Fitting an antibody to a DRBM domain

A surface that mixes nonpolar side chains with charges of both signs is awkward to bind, because covering the oily parts can strip water from the charged ones. The target here, a DRBM domain-containing protein from Omphalotaceae, posed this problem with a patch of leucines and valines bordered by arginines and glutamates. All structures and outcomes below were predicted by computer, and none was measured.

Target sequence, possibly a single domain of the protein: MNPILPSPLISTISLSMDEFVHALNNLAQSRHLTVYYSDTHTGTQHAGVWLSIVYINGVEHGRGTGTSRKDAHAAAAKEALRVLELV

Starting antibody Fv: VH: EVKLVESGGGLVQPGGSLKLSCATSGFTFSDYNMYWVRQNSEKRLEWVAFISADGSEKFYADIVKGRFTISRDNAKNTLYLQMSRLKSEDTAMYYCTRGQYKPGQISLRGGRSDDWGQGTLVTVSA VL: DIQMTQTTSSLSASLGDRVTISCRASQDVIQLLNWYQQKPDGTVKLLIFYADELNSGVPSRFSGSGSGTDYSLTISNLEQEDIATYFCQQIRSRPKTFGGGTKLEIL

Co-folded model of the target and the binder:
Amino acid sequence: MNPILPSPLISTISLSMDEFVHALNNLAQSRHLTVYYSDTHTGTQHAGVWLSIVYINGVEHGRGTGTSRKDAHAAAAKEALRVLELV
Amino acid sequence: EVKLVESGGGLVQPGGSLKLSCATSGFTFSDYNMYWVRQNSEKRLEWVAFISADGSEKFYADIVKGRFTISRDNAKNTLYLQMSRLKSEDTAMYYCTRGQYKPGQISLRGGRSDDWGQGTLVTVSA
Amino acid sequence: DIQMTQTTSSLSASLGDRVTISCRASQDVIQLLNWYQQKPDGTVKLLIFYADELNSGVPSRFSGSGSGTDYSLTISNLEQEDIATYFCQQIRSRPKTFGGGTKLEIL
């Protein structure tokens, strides 16, 4: 078994936020798709919210929010993967 | 051998209710996302509802939202569709389908209906 | 919602022929598109997923192609068992809508 493939032992319940972005990137690479995030911040720096929208080949596939850009990216990627039923 | 067997269809008046069942065997039911899909008299397939393997996520087509409830009993290997306030446009053959779910891994097999039941007919007629 | 259009509602062909069934999406579906076969008795099988991936147990005379909004199912060397209605489905976004179907008859 190739140890670098997504492991069948990774539970969909316990996937980390970093793993969602990685998984979407792997899908895009395997199908030769372009992934792009549009990030917007609103509010004050202490109480602000990041909104990220993920596009695949220019088409929106998910959006998410977070207190950091990284967390918003992960939330957007998670939504895309859930809609595609990959997680 | 994967088996999906729908039941509970029948003739009902507008405004009535029915509960459909889909008995499953031949696979670990709790590992799979499940769908209801219907085929109307014009032979068009319509995606009706989705439920995740553990039942934590549900999604409905707009035309049935608020009237239909998808549910599952993983201990009984059974999928359900509770239909209320039925309308004539709900007349269709209702299929349960097994999605491709992959617990613990990311797979390029998601989002499809690999196995379909034979269907159960719902007729809504005045 | 993404609209899926199969403009040919029925077609006839002879045994051994090659036919192509078309499907168009109202938006780019990035090859997240399935093809299903419904036999006259109502049974439905998945043929192709992700536009061009052949499902296990499906004869190699079936193939899929396309990108963007335009997709095709090709059946080569038609056999009697290929009498069916063929549906495309987009799986890019919910609801995961179907095309109207193309009924194939063999002369």
């Amino acid at each position: 078994m190739n140890p670098i493939l997504p492991s069948p032992l990774i539970s969909t319940i316990s996937l980390s936020m970093d793993e969602f972005v990685h998984a979407l990137n792997n899908l895009a690479q395997s199908r030769h798709l372009t992934v792009y995030y549009s990030d917007t911040h609103t509010g004050t720096q202490h109480a602000g919210v990041w909104l990220s929208i993920v596009y695949i080949n220019g088409v929106e596939h998910g959006r998410g929010t977070g207190t950091s850009r990284k967390d918003a990216h992960a939330a957007a990627a998670k939504e895309a993967l859930r809609v595609l039923e990959l997680v | 051998e994967v088996k999906l067997v729908e039941s509970g269809g029948g003739l009902v008046q507008p405004g009535g209710s029915l509960k459909l069942s889909c008995a499953t065997s031949g696979f670990t039911f709790s590992d799979y996302n499940m769908y209801w899909v219907r085929q109307n008299s014009e032979k068009r397939l319509e995606w009706v509802a989705f439920i995740s393997a553990d039942g934590s996520e549900k999604f409905y087509a707009d035309i049935v939202k608020g009237r239909f409830t998808i549910s599952r009993d993983n201990a009984k290997n059974t999928l359900y569709l509770q239909m209320s306030r039925l309308k004539s446009e709900d007349t269709a053959m209702y299929y349960c389908t097994r999605g491709q779910y992959k617990p613990g891994q990311i797979s390029l097999r998601g989002g499809r209906s690999d196995d379909w039941g034979q269907g159960t007919l719902v007729t809504v007629s005045a | 919602d993404i609209q899926m259009t199969q403009t040919t509602s029925s077609l006839s062909a002879s045994l051994g022929d090659r036919v192509t069934i078309s499907c168009r999406a109202s938006q780019d579906v990035i090859q997240l598109l399935n093809w299903y076969q419904q036999k006259p008795d109502g049974t439905v099988k998945l043929l192709i997923f992700y536009a061009d991936e052949l499902n296990s147990g499906v004869p190699s005379r079936f193939s899929g192609s396309g990108s963007g909004t335009d997709y095709s199912l090709t059946i080569s060397n038609l056999e009697q068992e290929d009498i069916a209605t063929y549906f495309c489905q987009q799986i890019r976004s919910r609801p995961k809508t179907f095309g109207g179907g193309t009924k194939l008859e063999i002369l």

Residues are numbered sequentially along each chain, not by an antibody scheme. Antibody residues are marked heavy or light, and all others belong to the target.

In the starting model, light D52 and light E53 paired with R31, heavy E57 with R82, and light K96 with E85. Light I30, heavy I106 and heavy L108 covered nonpolar surface. Each variant was built from and compared with the reference, the best design up to that point.

The first substitution, heavy Q105K in CDR-H3, left predicted binding essentially unchanged. The glutamine had only grazed S7, I10 and L86, and the lysine was just as loosely placed near S11, L86 and V87. The added charge apparently found no partner, and the starting design remained the reference.

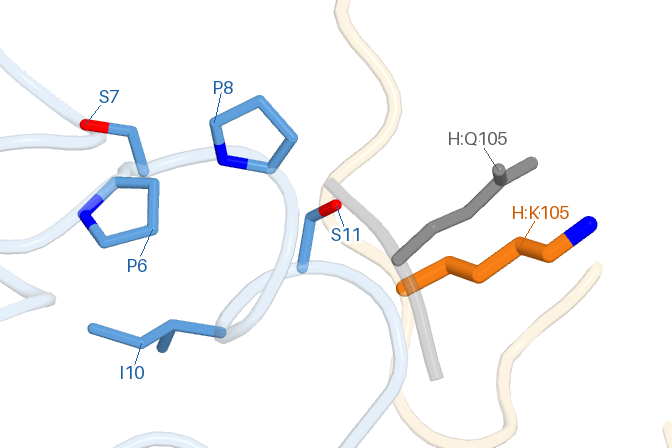
Heavy Q105K near P6, S7, P8, I10 and S11, with the old side chain gray, the new one orange and target residues blue. Here and below, any dashes link polar atoms that lie close in one sampled model; the text counts only contacts that most of the models share.

Heavy Y35K in CDR-H1 together with heavy S107N in CDR-H3 was favored by the calculation. The tyrosine had lain against E85 and hydrogen-bonded to it. The lysine formed a salt bridge there, while light K96 lost its own bridge to that glutamate. Heavy residue 107 went from brushing L86 to having no consistent contact. The new charge pair may explain the gain, but neither substitution was tested alone. Both were carried forward.

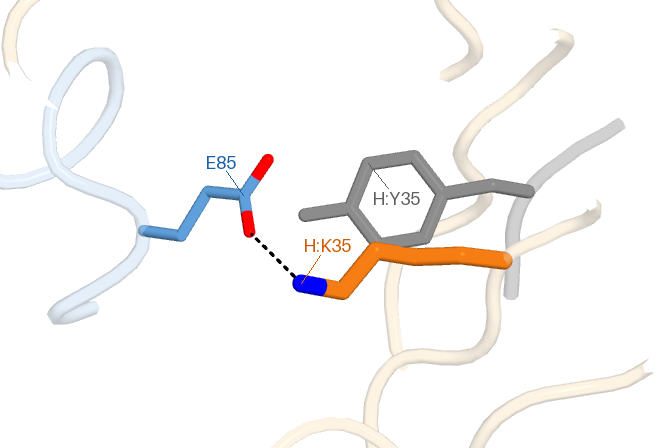
Heavy Y35K beside E85.

With light L32F in CDR-L1, predicted binding was greatly improved. The leucine had contacted L84, whereas the phenylalanine reached L27 and L33 as well. The larger ring probably filled this nonpolar patch more completely. The antibody also repositioned, with light Y50 gaining a hydrogen bond to the L84 backbone and light R94 losing one to the R82 backbone. This variant became the reference.

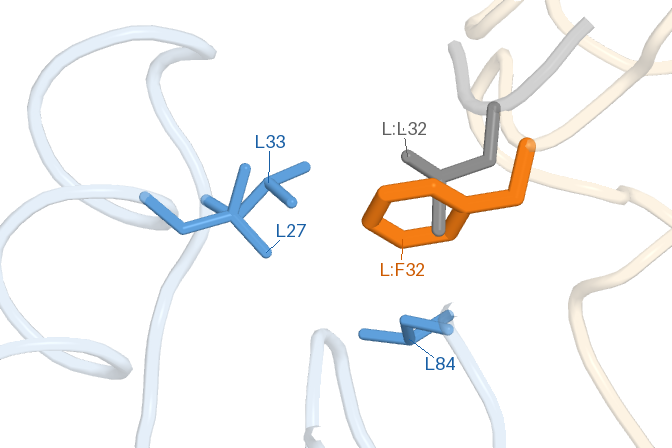
Light L32F with L27, L33 and L84.

The charge reversal heavy E57R in CDR-H2 ranked worse and was not kept. The glutamate had formed salt bridges with K78 and R82, despite sitting near the negative E79. The arginine gave up those bridges and lay against R82, plausibly replacing attraction with repulsion.

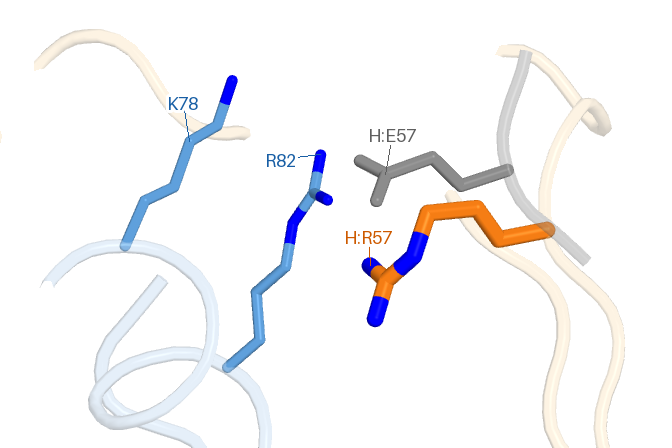
Heavy E57R with K78 and R82.

Light R94M in CDR-L3 was predicted to weaken binding sharply. The arginine had formed a salt bridge with E79, but the neutral methionine merely skimmed V83, and the binding geometry changed. A long side chain without the charge seemed insufficient, and the arginine stayed.

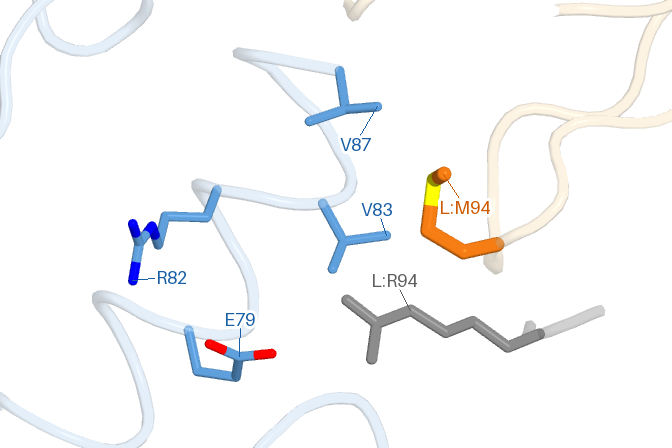
Light R94M with E79, R82, V83 and V87.

The calculation disfavored heavy R112G in CDR-H3, so it was dropped. Direct contacts explain little, since the arginine had only marginal contact with E85 and L86, and the glycine with E85. Glycine may have loosened the loop: the antibody moved, and the hydrogen bond from heavy N33 to the V87 backbone disappeared.

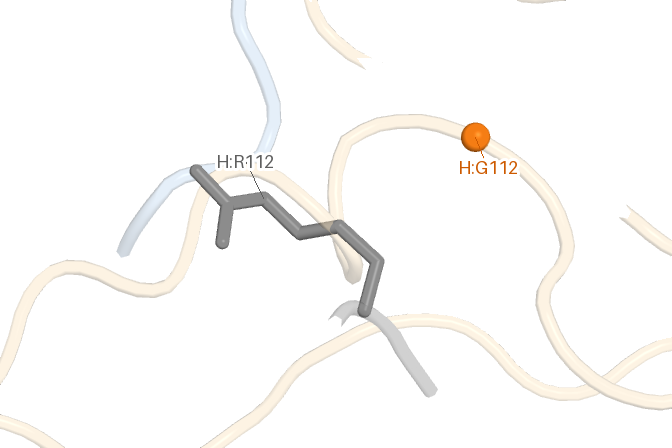
Heavy R112G, with the previous antibody superimposed on the new pose and no target residue near enough to draw.

Light I91W in CDR-L3 ranked worse than the reference and was discarded. The isoleucine had rested against E85, while the tryptophan leaned on L84. Elsewhere, hydrogen bonds formed to the backbones of R82 and L86, but the one to V87 was lost. The bulky ring may have disturbed the fit around the target's C-terminus, though these mixed changes give no clear cause.

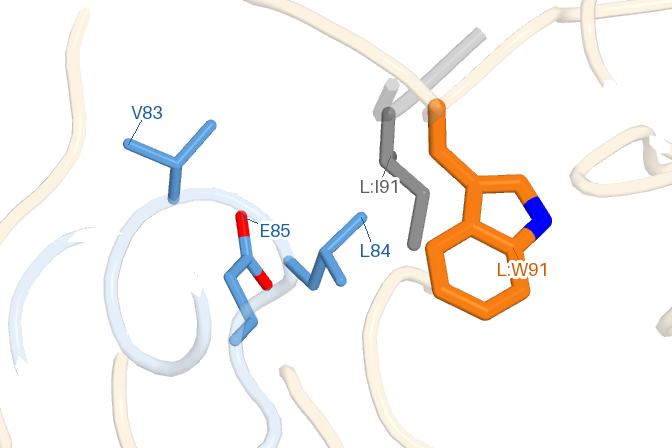
Light I91W with V83, L84 and E85.

Combining heavy L108I in CDR-H3 with light F32Y greatly reduced predicted binding. Heavy residue 108 switched from L86 to L27. The tyrosine kept L84 but lost L27 and L33, and light Y50 lost its hydrogen bonds with R31 and L84. A hydroxyl is costly to bury among leucines, which could explain the decline, although the isoleucine may share responsibility. Neither was retained.

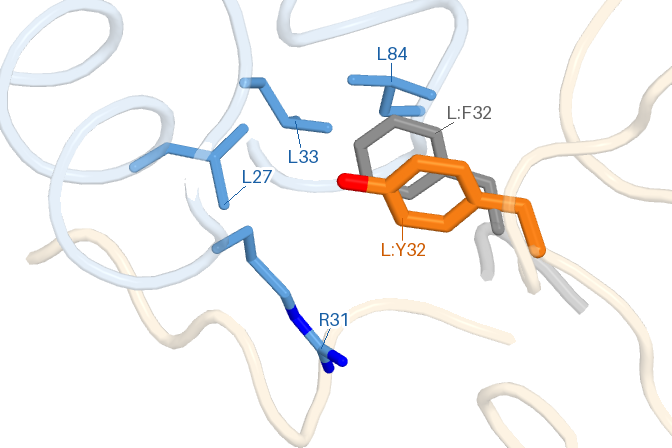
Light F32Y with L27, R31, L33 and L84.

A variant carrying heavy G104P in CDR-H3 and light R92K in CDR-L3 was disfavored by the calculation. The proline reached L15, where glycine had made no lasting contact. The lysine preserved the arginine's contacts with V59 and H61 but not its hydrogen bond to the I56 backbone. Either that loss or a stiffer heavy loop could have outweighed the new contact, and the reference stood.

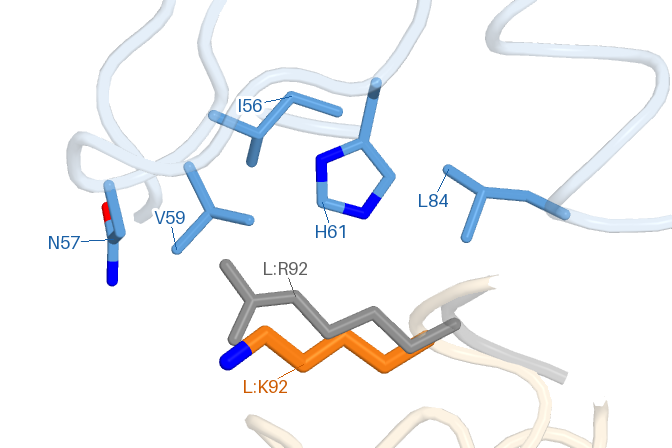
Light R92K with I56, N57, V59, H61 and L84.

Heavy N33D in CDR-H1 ranked far worse and was rejected. The asparagine had hydrogen-bonded to the backbone of V87, whereas the aspartate found no stable partner and the antibody shifted. The two side chains are almost the same size, but aspartate is negative and cannot donate a hydrogen bond, which probably made it a poor match for the oxygens at the end of the target chain.

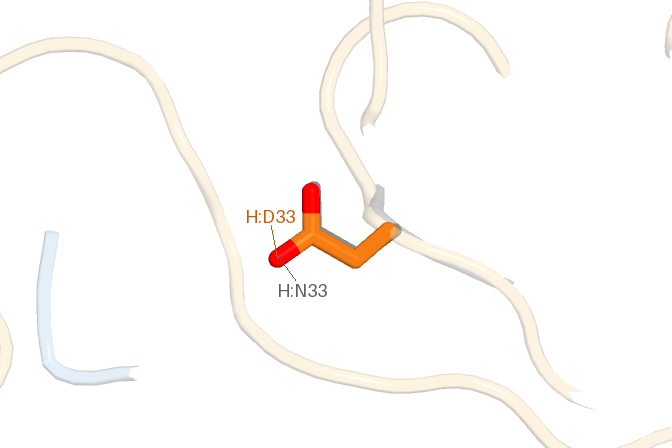
Heavy N33D, with the previous antibody superimposed on the new pose and no target residue within drawing range.

Predicted binding was reduced when heavy F50Y in CDR-H2 was paired with heavy L108M. The phenylalanine had sat against R82, which the tyrosine scarcely reached, and the methionine contacted L27 in place of L86. Light Y50 also lost its hydrogen bond to L84. These modest changes seem to have loosened the fit, but their effects could not be separated and both were dropped.

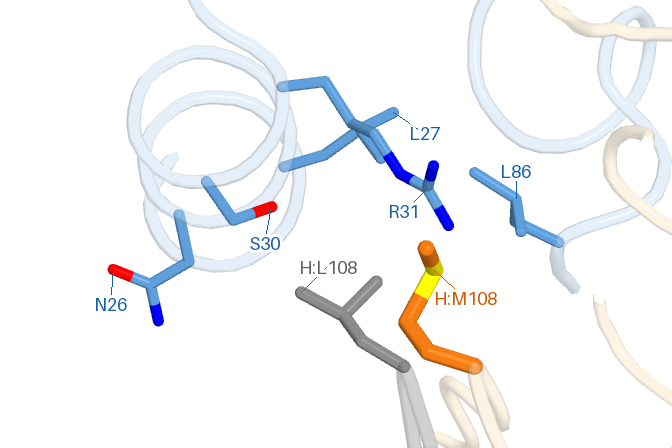
Heavy L108M with N26, L27, S30, R31 and L86.

Light D52Y in CDR-L2 plus light R94S was strongly disfavored by the calculation. The aspartate's salt bridge with R31 gave way to a glancing tyrosine contact, the serine left E79 without its arginine partner, and the antibody settled differently. Lost charge pairing was the likely cause, consistent with light R94M, though the share due to each substitution was unknown. The reference was kept.

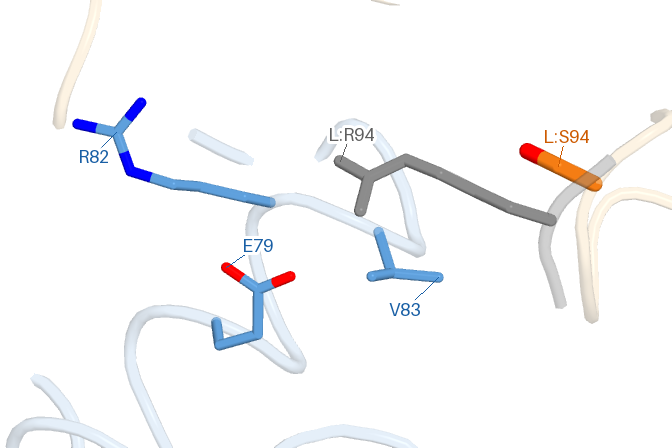
Light R94S with E79, R82 and V83.

Heavy G104A with light I30P in CDR-L1 was predicted to weaken binding substantially, and neither was adopted. Heavy residue 104 made no persistent contact before or after. The proline kept the isoleucine's contact with N57 but lost L33, and the complex rearranged. Reduced nonpolar coverage may have mattered, as may backbone restriction in either loop.

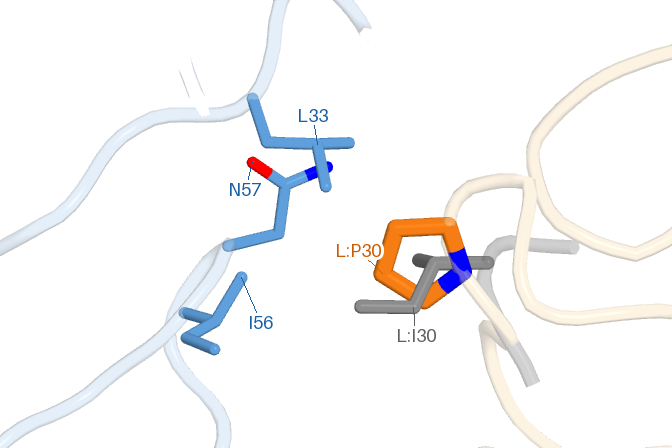
Light I30P with L33, I56 and N57.

Light Q31I in CDR-L1 improved predicted binding and entered the reference. The glutamine had hydrogen-bonded to R31, and the isoleucine instead nestled against that residue. Arginine has a hydrocarbon stem, so a nonpolar neighbor may suit it when acidic residues already satisfy its charge. Light I30 also gained contact with V59, while light R92 lost its hydrogen bond to I56.

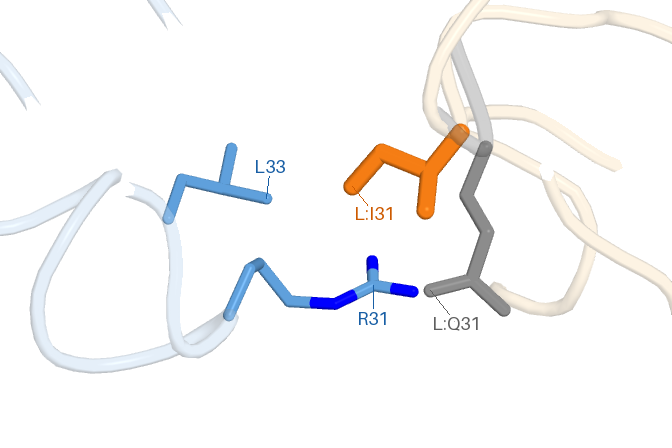
Light Q31I with R31 and L33.

On this background, heavy E57R with heavy Y101I in CDR-H3 ranked about the same, so the reference did not change. The arginine again replaced a salt bridge to R82 with a contact between like charges. Heavy residue 101 stayed at the fringe of V87. Light Y50 picked up L86, but other contacts were lost, and no clear source of compensation emerged.

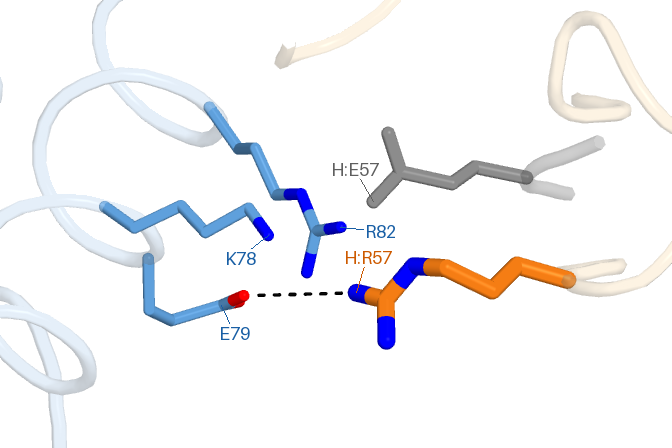
Heavy E57R, from the paired variant, with K78, E79 and R82.

Heavy E57R alone, on the same reference, left predicted binding about unchanged and was not adopted. The glutamate had attracted R82 while lying near E79; the arginine bridged to E79 while lying against R82. Either charge thus met both a partner and a repelling neighbor. This reference lacked the earlier bridge to K78, perhaps explaining why the reversal had been costly before but was neutral here.

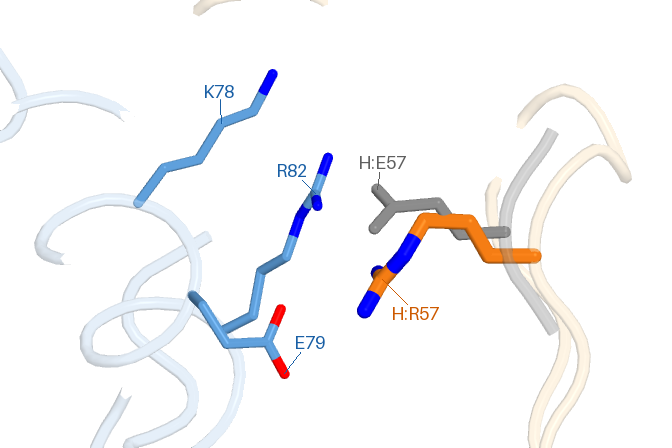
Heavy E57R as a single substitution, with K78, E79 and R82.

The best design overall carried heavy Y35K, heavy S107N, light Q31I and light L32F. It ranked far better than the start, and its interface was predicted with confidence.

Final sequence: VH: EVKLVESGGGLVQPGGSLKLSCATSGFTFSDYNMKWVRQNSEKRLEWVAFISADGSEKFYADIVKGRFTISRDNAKNTLYLQMSRLKSEDTAMYYCTRGQYKPGQINLRGGRSDDWGQGTLVTVSA VL: DIQMTQTTSSLSASLGDRVTISCRASQDVIIFLNWYQQKPDGTVKLLIFYADELNSGVPSRFSGSGSGTDYSLTISNLEQEDIATYFCQQIRSRPKTFGGGTKLEIL

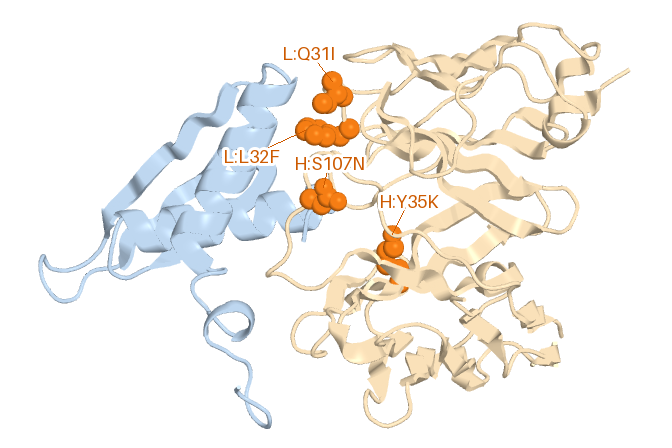
The final complex, with the target pale blue, the antibody pale orange and side chains that differ from the start as orange spheres.

The predictions favor a binder that covers the target's leucine patch with nonpolar side chains. The clearest case is phenylalanine at light 32, spanning L27, L33 and L84, supported by isoleucines at light 30 and 31. In the model, light I91, heavy P103, heavy I106 and heavy L108 extend that coverage, and heavy F50 lies along R82.

Around the patch, the predictions favor matched polar partners: arginine at light 94 for E79, lysines at heavy 35 and light 96 for E85, acids at light 52 and 53 for R31, and a neutral hydrogen-bond donor at heavy 33 for the V87 backbone. Heavy 57 tolerated either charge in the final background, though arginine never ranked above glutamate. The calculation argues against removing the charge at light 94, or placing aspartate at heavy 33, tryptophan at light 91 or glycine at heavy 112. Tyrosine at light 32 and proline at light 30 also look unfavorable, with less certainty because each was tested only alongside another substitution.